Client: What surface does this minibinder cover on its target, a DUF4258 domain-containing protein from Bacillota?

The target sequence is: MITIELLRNLYKKDAVFLTQHVIERCKQRGIRPIQIRQAVMNGEIIEDYPEDFPHPSCLVLGFPPPGLPLHTVIGSDGKTAKVITAYYPDSDKWDVDMKKRKEK

The starting binder, 66 residues long, is: SIIKKLVKKAEKLLKELAKYSPEYANFYKKLFEQAKKRGSEKYLKIVIKWLKRSIKNFKKIEKMAQ

Co-folded model of the target and the binder:
């Protein structure tokens, strides 16, 4: 199971990677890689995806300055991590806490 | 009532945030209106917490630019 402490440690070791494709997709959404790091540093894991392949992943909620909520999905084998995606959660799809999905 | 006090506090914080960023204020207003409509003390407190954090961040950025 991925912990927030593991992800923060991997960032400190420069062991969290984004592909160029992920960087470009995030850029289109107005999200820079530093904001993803900031979200991990001040955020929390709100969902676990232990069955993800090739490695488990998790959903992080964080608040990169100046403080909009950011969701990022990060996978890890315990020694490195990869950012899978990041986005600003839609208030129509996520409850007020940005943690629970809204009922349709 | 506690709900009325929290609503008044959130409205004041939304006005303050709007001075820094209408975009951020507009986002948090959407969450505030949902929390208010539901009468949720829990969600009103969450929105207030996040408003305060965002205002603090903007003030820090403003101070560093001086």
């Amino acid at each position: 199971m991925i912990t927030i402490e593991l992800l923060r440690n991997l960032y400190k070791k420069d062991a969290v990677f984004l592909t160029q494709h992920v960087i470009e997709r995030c850029k289109q959404r107005g999200i820079r890689p530093i904001q993803i790091r900031q979200a991990v540093m001040n955020g929390e894991i709100i969902e676990d995806y232990p069955e993800d392949f090739p490695h488990p992943s998790c959903l992080v909620l964080g608040f990169p300055p100046p403080g909009l909520p950011l969701h990022t999905v990060i996978g890890s084998d315990g020694k490195t991590a990869k950012v899978i995606t990041a986005y600003y959660p839609d208030s129509d799809k996520w409850d007020v806490d940005m943690k629970k999905r809204k009922e349709k | 009532s506690i709900i009325k006090k929290l609503v008044k506090k959130a409205e004041k914080l939304l006005k303050e945030l709007a001075k820094y960023s209408p975009e951020y204020a507009n986002f948090y207003k959407k969450l505030f209106e949902q929390a208010k409509k539901r009468g949720s003390e829990k969600y009103l407190k969450i929105v207030i917490k996040w408003l305060k954090r965002s205002i603090k961040n903007f003030k820090k950025i403003e101070k560093m630019a001086q």

Consultant: It covers a patch of target loops. One is largely nonpolar, with F63, P65, P66, G67, L68 and P69. Another stretch places V96 and M98 among the polar S91, D95, D97 and K102. The binder meets them with its second and third helices. All structures and effects here come from comparing computed models, with nothing measured.

Client: Taking that binder as the parent sequence, is the Y43I mutant a stronger binder?

Consultant: No, it is predicted to be far weaker. Y43, on binder helix 3, hydrogen-bonds to target D95 and rests against D95, V96 and D97. With isoleucine, the binder has no reliable placement. A shorter side chain without a hydroxyl probably cannot span that stretch.

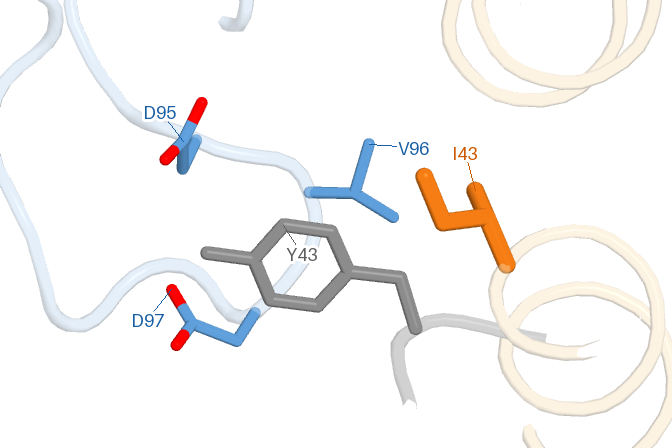
Y43I beside target D95, V96 and D97, with the old side chain gray, the new one orange and target residues blue. In every panel, a dashed line is a polar contact in that particular model; the text follows the consensus of the predictions, so the two can differ.

Client: True or false: with R38E, the binder no longer binds as well as the parent sequence.

Consultant: False; it is predicted to bind better, and R38E is carried forward. R38, on helix 2, forms a salt bridge with target D95, whereas glutamate makes no lasting target contact. Binder Q34 also loses its hydrogen bond to the backbone of target S91. These losses do not explain the gain.

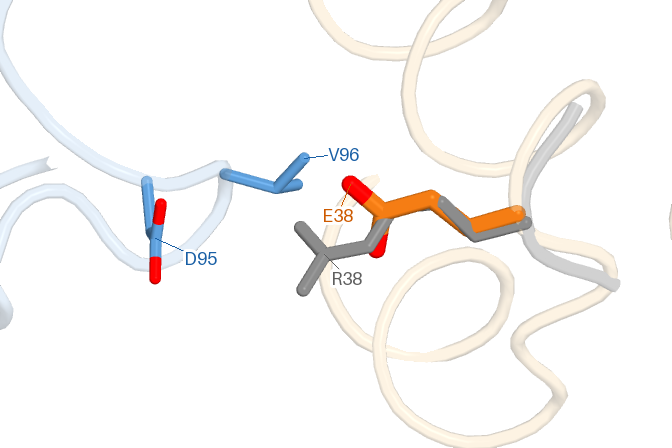
R38E with target D95 and V96.

Client: How would Y28M change engagement with the target?

Consultant: It greatly weakens predicted engagement. Y28, on helix 2, hydrogen-bonds to the backbone of target G67, and the mutant has no dependable bound arrangement. Methionine lacks both the hydroxyl and the ring that positions it, so either loss could matter.

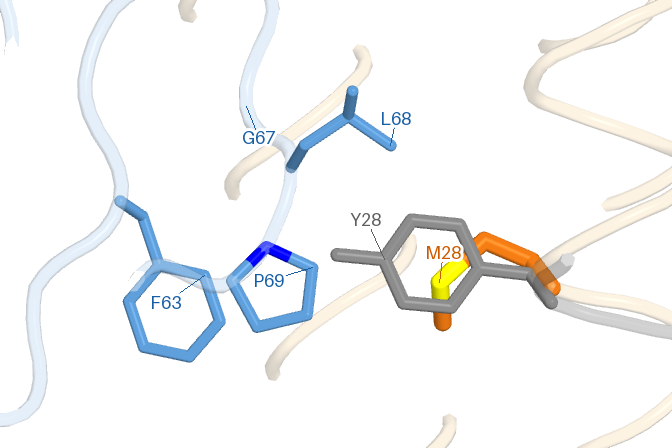
Y28M with target F63, G67, L68 and P69.

Client: Is the I46L mutant a stronger binder than the parent sequence?

Consultant: Yes, it is modelled as stronger, so I46L joins R38E. Isoleucine at this helix 3 position only grazes target D97, while leucine settles against it. The two are the same size, but leucine branches farther from the backbone, which may put its bulk within better reach of the target.

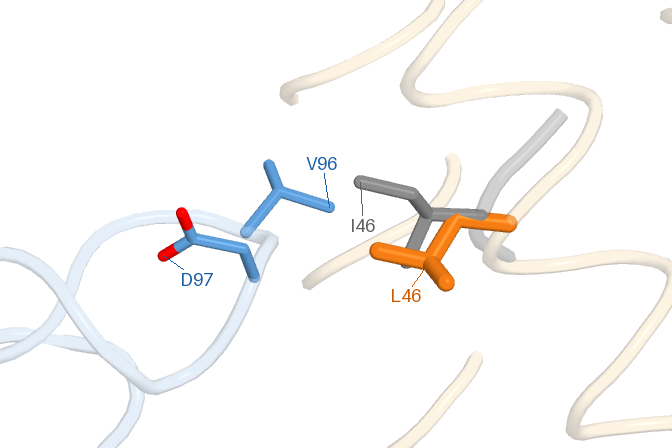
I46L with target V96 and D97.

Client: True or false: Y43D leaves the binder binding less well.

Consultant: True, by prediction. Aspartate keeps the contact with target V96 but loses tyrosine's contacts with D95 and D97, including the hydrogen bond. Binder W50 picks up contact with V96, evidently without making up the difference. A short, negative side chain seems poorly suited to two acidic neighbors.

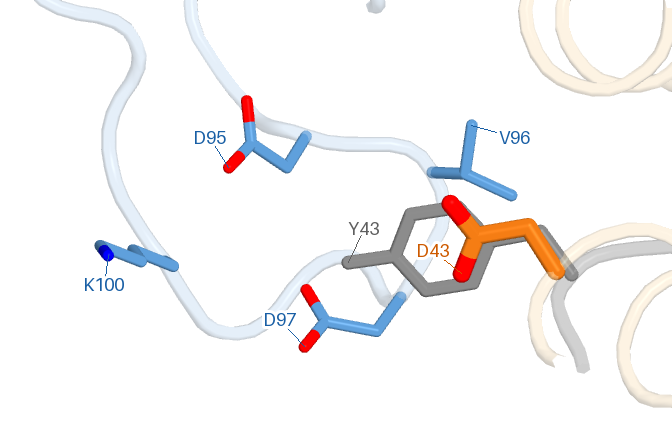
Y43D with target D95, V96, D97 and K100.

Client: What would L31Y do to engagement?

Consultant: It sharply weakens computed engagement. L31, on helix 2, lies against target V96 and M98, a natural match of nonpolar side chains. With tyrosine, no convincing complex emerges. Its larger ring and polar tip may not fit that space.

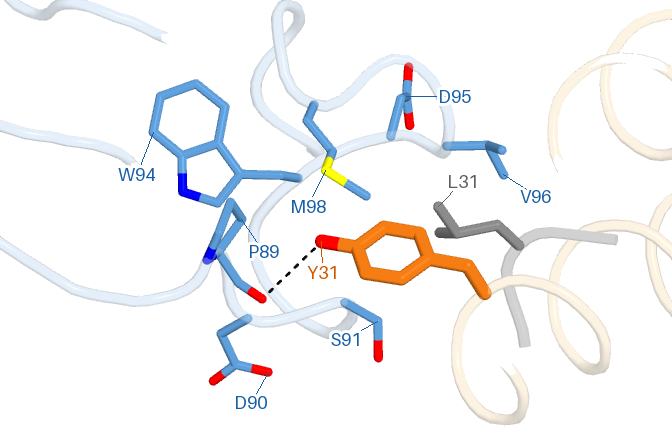
L31Y with target residues including P89, W94, V96 and M98.

Client: Does Y24V make a stronger binder?

Consultant: No, the prediction is weaker binding. Y24, on helix 2, stretches across target P66, G67 and L68, but valine reaches only L68. Binder N57 also loses its hydrogen bond to the backbone of target P66, and binder I61 loses contact with that proline. The ring may help seat the whole loop.

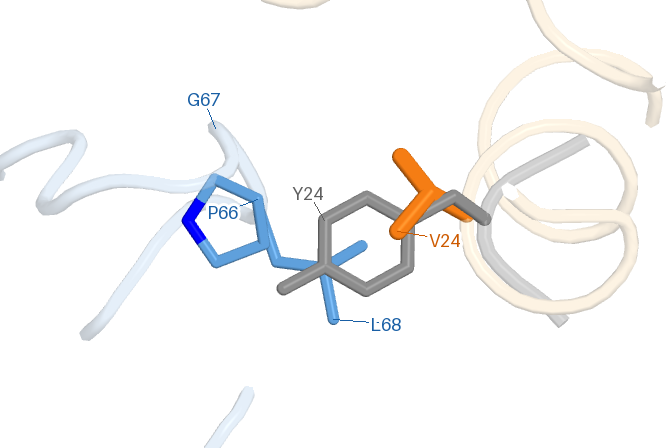
Y24V with target P66, G67 and L68.

Client: True or false: the Q34W mutant falls short of the parent sequence.

Consultant: True; it is expected to bind far less well. In the parent sequence, Q34 on helix 2 touches target V96 and hydrogen-bonds to K102. Tryptophan leaves the binder's position uncertain. It has no side-chain oxygen to accept that bond, and its bulk may crowd the loop.

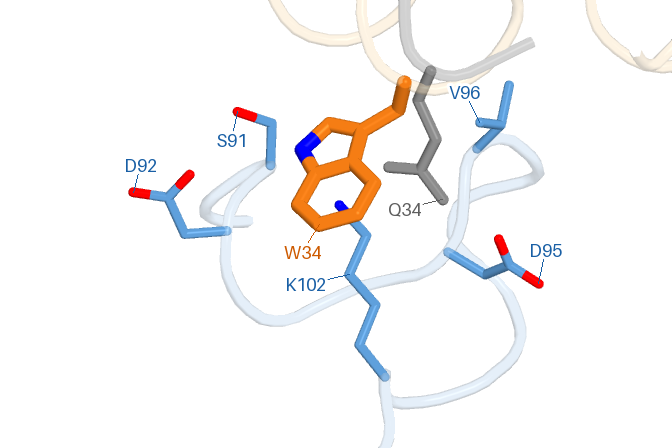
Q34W with target S91, D92, D95, V96 and K102.

Client: How would F58L affect the binder's hold on the target?

Consultant: It greatly weakens the predicted hold. Both phenylalanine and leucine at this helix 3 position contact target P66, although binder N57 loses touch with target P65 in the mutant. Aromatic rings often stack well on proline, which could matter here, but the contact changes alone hardly explain so large a drop.

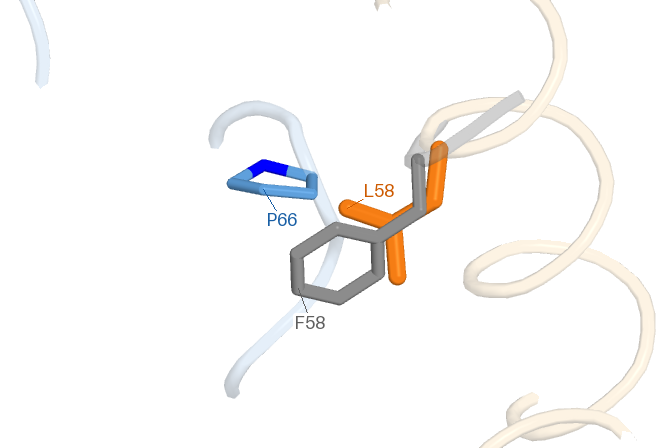
F58L with target P66.

Client: Is the W50Y mutant stronger than the parent sequence?

Consultant: No, it is computed to be much weaker. W50, on helix 3, bridges both parts of the site, touching target F63, D97 and M98. Tyrosine retains only F63. Binder L46 gains contact with target V96, while binder Y43 loses target D97. A single ring seems too small to bridge the gap.

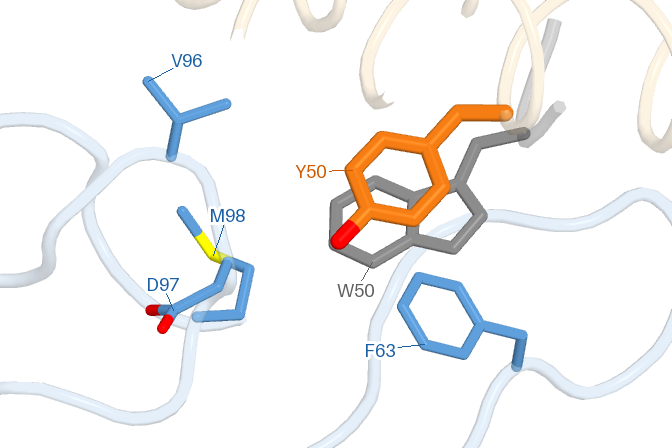
W50Y with target F63, V96, D97 and M98.

Client: True or false: Q34E costs the binder some affinity.

Consultant: False; predicted binding is about the same, and the parent sequence keeps Q34. Glutamate still touches target V96 and replaces the hydrogen bond to K102 with a salt bridge. It also brings negative charge near target D95, so attraction and repulsion may cancel.

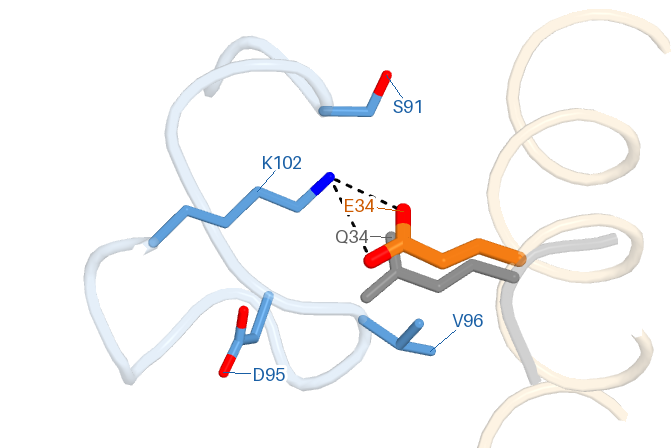
Q34E with target S91, D95, V96 and K102.

Client: How would N57D change engagement?

Consultant: It strengthens modelled engagement, and N57D enters the parent sequence alongside R38E/I46L. Both side chains sit against target P65 and P66 from helix 3, but aspartate loses asparagine's hydrogen bond to the P66 backbone. Their similar shapes probably preserve the packing, though the contacts leave the improvement unexplained.

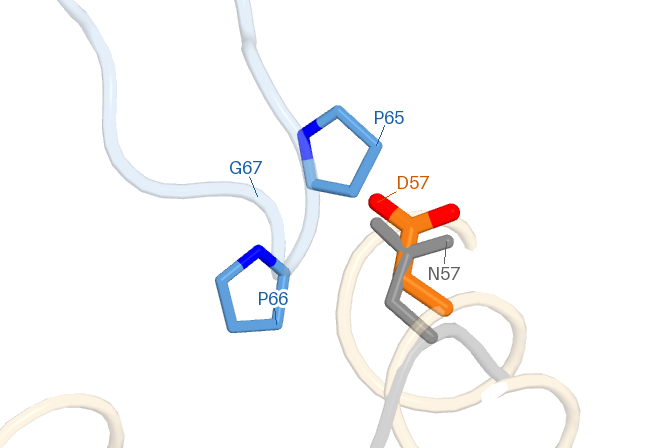
N57D with target P65, P66 and G67.

Client: Does L46V give a stronger binder than this parent sequence?

Consultant: No, it is predicted to be weaker. Leucine rests against target D97, while the shorter valine only brushes it. Isoleucine behaves similarly, which supports the idea that reach matters at this position.

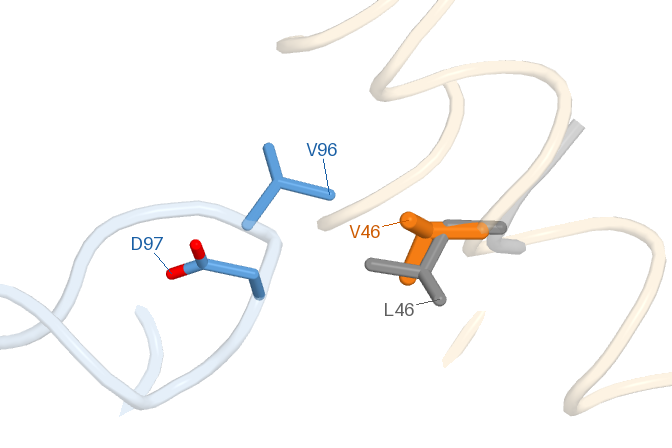
L46V with target V96 and D97.

Client: True or false: with F27H, the binder no longer holds the target as well.

Consultant: True; computed binding falls steeply. F27, on helix 2, nestles against target L68, P69 and M98, and the histidine mutant cannot be placed with confidence. Histidine is aromatic too, but smaller and more polar, so it probably suits this greasy cluster poorly.

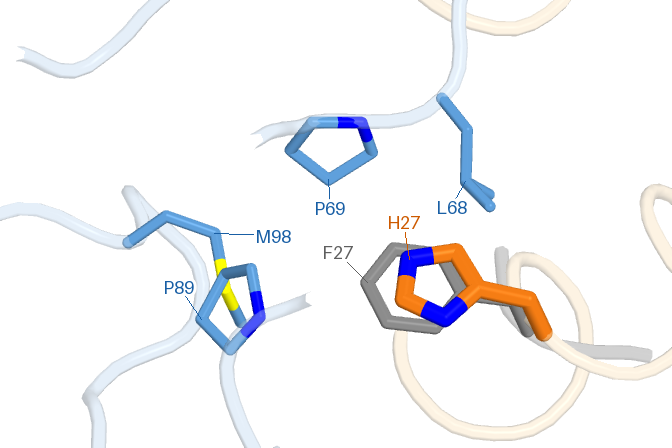
F27H with target L68, P69, P89 and M98.

Client: What would K30N do to engagement?

Consultant: It leaves predicted engagement essentially unchanged, so K30 stays. Lysine and asparagine both just skim target S91 from helix 2. There appears to be little interaction to lose by shortening the side chain and removing its charge.

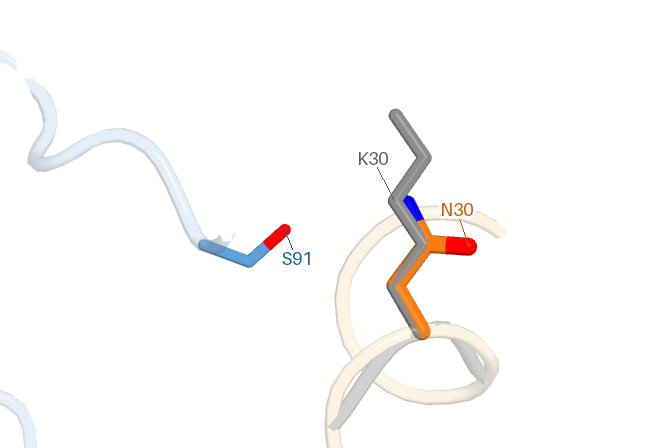
K30N with target S91.

Client: Is the D57I mutant a stronger binder?

Consultant: No, it is modelled as weaker. Isoleucine keeps aspartate's contacts with target P65 and P66, but elsewhere binder Q34 loses its hydrogen bond to target K102. The branched, nonpolar side chain may shift how the binder sits, although the local contacts show no clear cause.

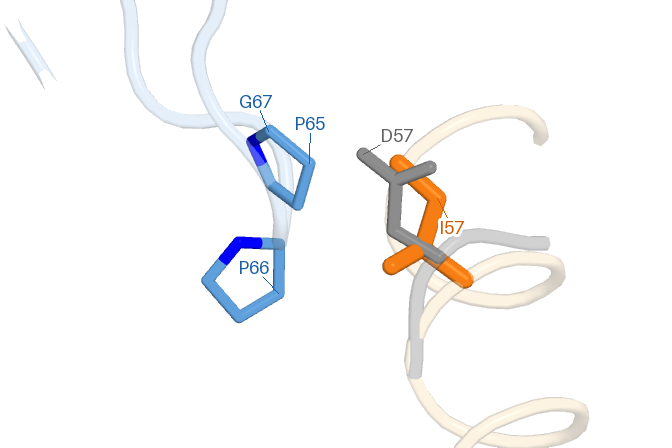
D57I with target P65, P66 and G67.

Client: True or false: Y24E binds less well than the parent sequence.

Consultant: True, and the predicted loss is large. Where tyrosine covers target P66, G67 and L68, glutamate yields no trustworthy docking arrangement. Together with Y24V, this suggests that the loop favors a broad ring and tolerates a charged replacement even less than a small nonpolar one.

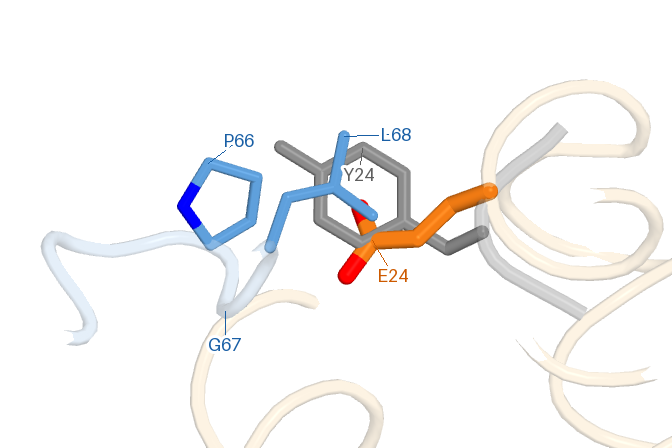
Y24E with target P66, G67 and L68.

Client: How would V47R alter engagement?

Consultant: It is expected to weaken engagement severely. V47, on helix 3, makes only glancing contact with target V96, yet with arginine the complex is no longer well defined. That faint contact hardly accounts for the result. A long, charged side chain might crowd the interface or disturb the packing of the binder's own helices.

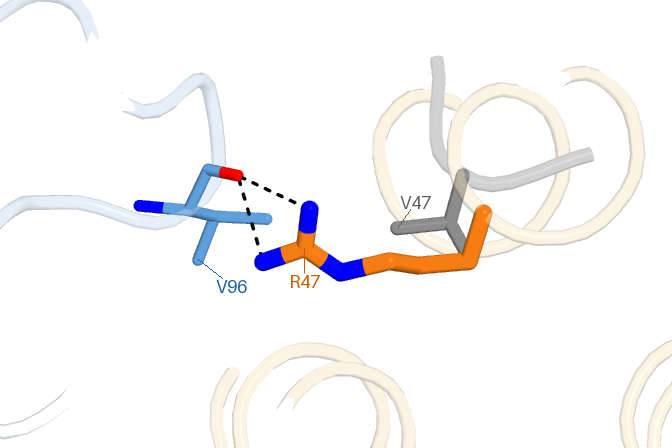
V47R with target V96.

Client: Is the K30V mutant stronger than the parent sequence?

Consultant: No, it is roughly equivalent in the predictions, and K30 again stays. Valine, like lysine, scarcely meets target S91. Charged, polar and nonpolar side chains all fare alike here, suggesting a position at the fringe of the interface.

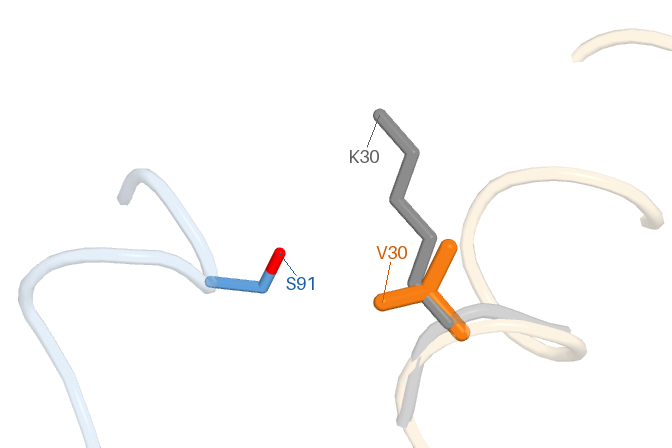
K30V with target S91.

Client: Which design comes out best overall?

Consultant: The R38E/I46L/N57D mutant, which is predicted to bind far better than the starting binder and has a confidently modelled interface.

Its sequence is: SIIKKLVKKAEKLLKELAKYSPEYANFYKKLFEQAKKEGSEKYLKLVIKWLKRSIKDFKKIEKMAQ

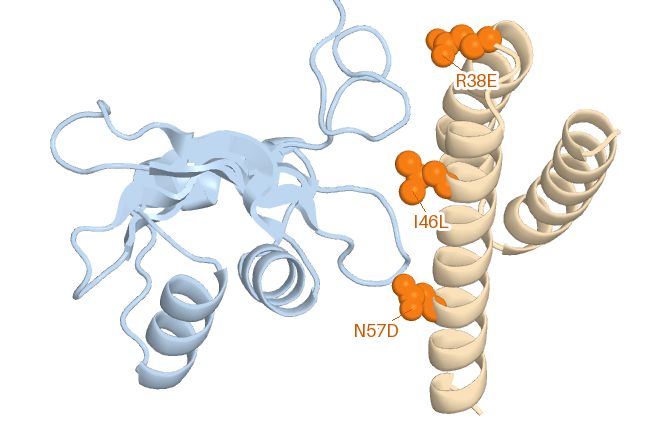
The whole final complex, with the target pale blue, the binder pale orange and the R38E/I46L/N57D side chains as orange spheres.

Client: What does this target want from a binder?

Consultant: The predictions favor aromatic side chains around the target's proline-rich loop. On the binder, that means Y24 across target P66 to L68, F27 against L68, P69 and M98, Y28 bonded to the G67 backbone, and F58 on P66. Binder W50 supplies a large ring system linking target F63 to D97 and M98. Binder R53, S54 and I61 also contact the proline-rich loop, but no mutant tests them.

Along target V96 to M98, the models favor binder leucines at 31 and 46 and tyrosine at 43. Binder position 34 accepts glutamine or glutamate as a partner for target K102. Glutamate is preferred to arginine at binder position 38, and aspartate to asparagine or isoleucine at 57. Those two gains come despite a lost salt bridge and lost hydrogen bonds, so a visible polar contact does not prove that a residue is the best choice. Binder position 30 tolerates both replacements tried.

The predictions argue against shrinking or replacing the binder's aromatic rings, adding bulky rings at 31 or 34, placing acids at 24 or 43, shortening L46, and putting arginine at 47.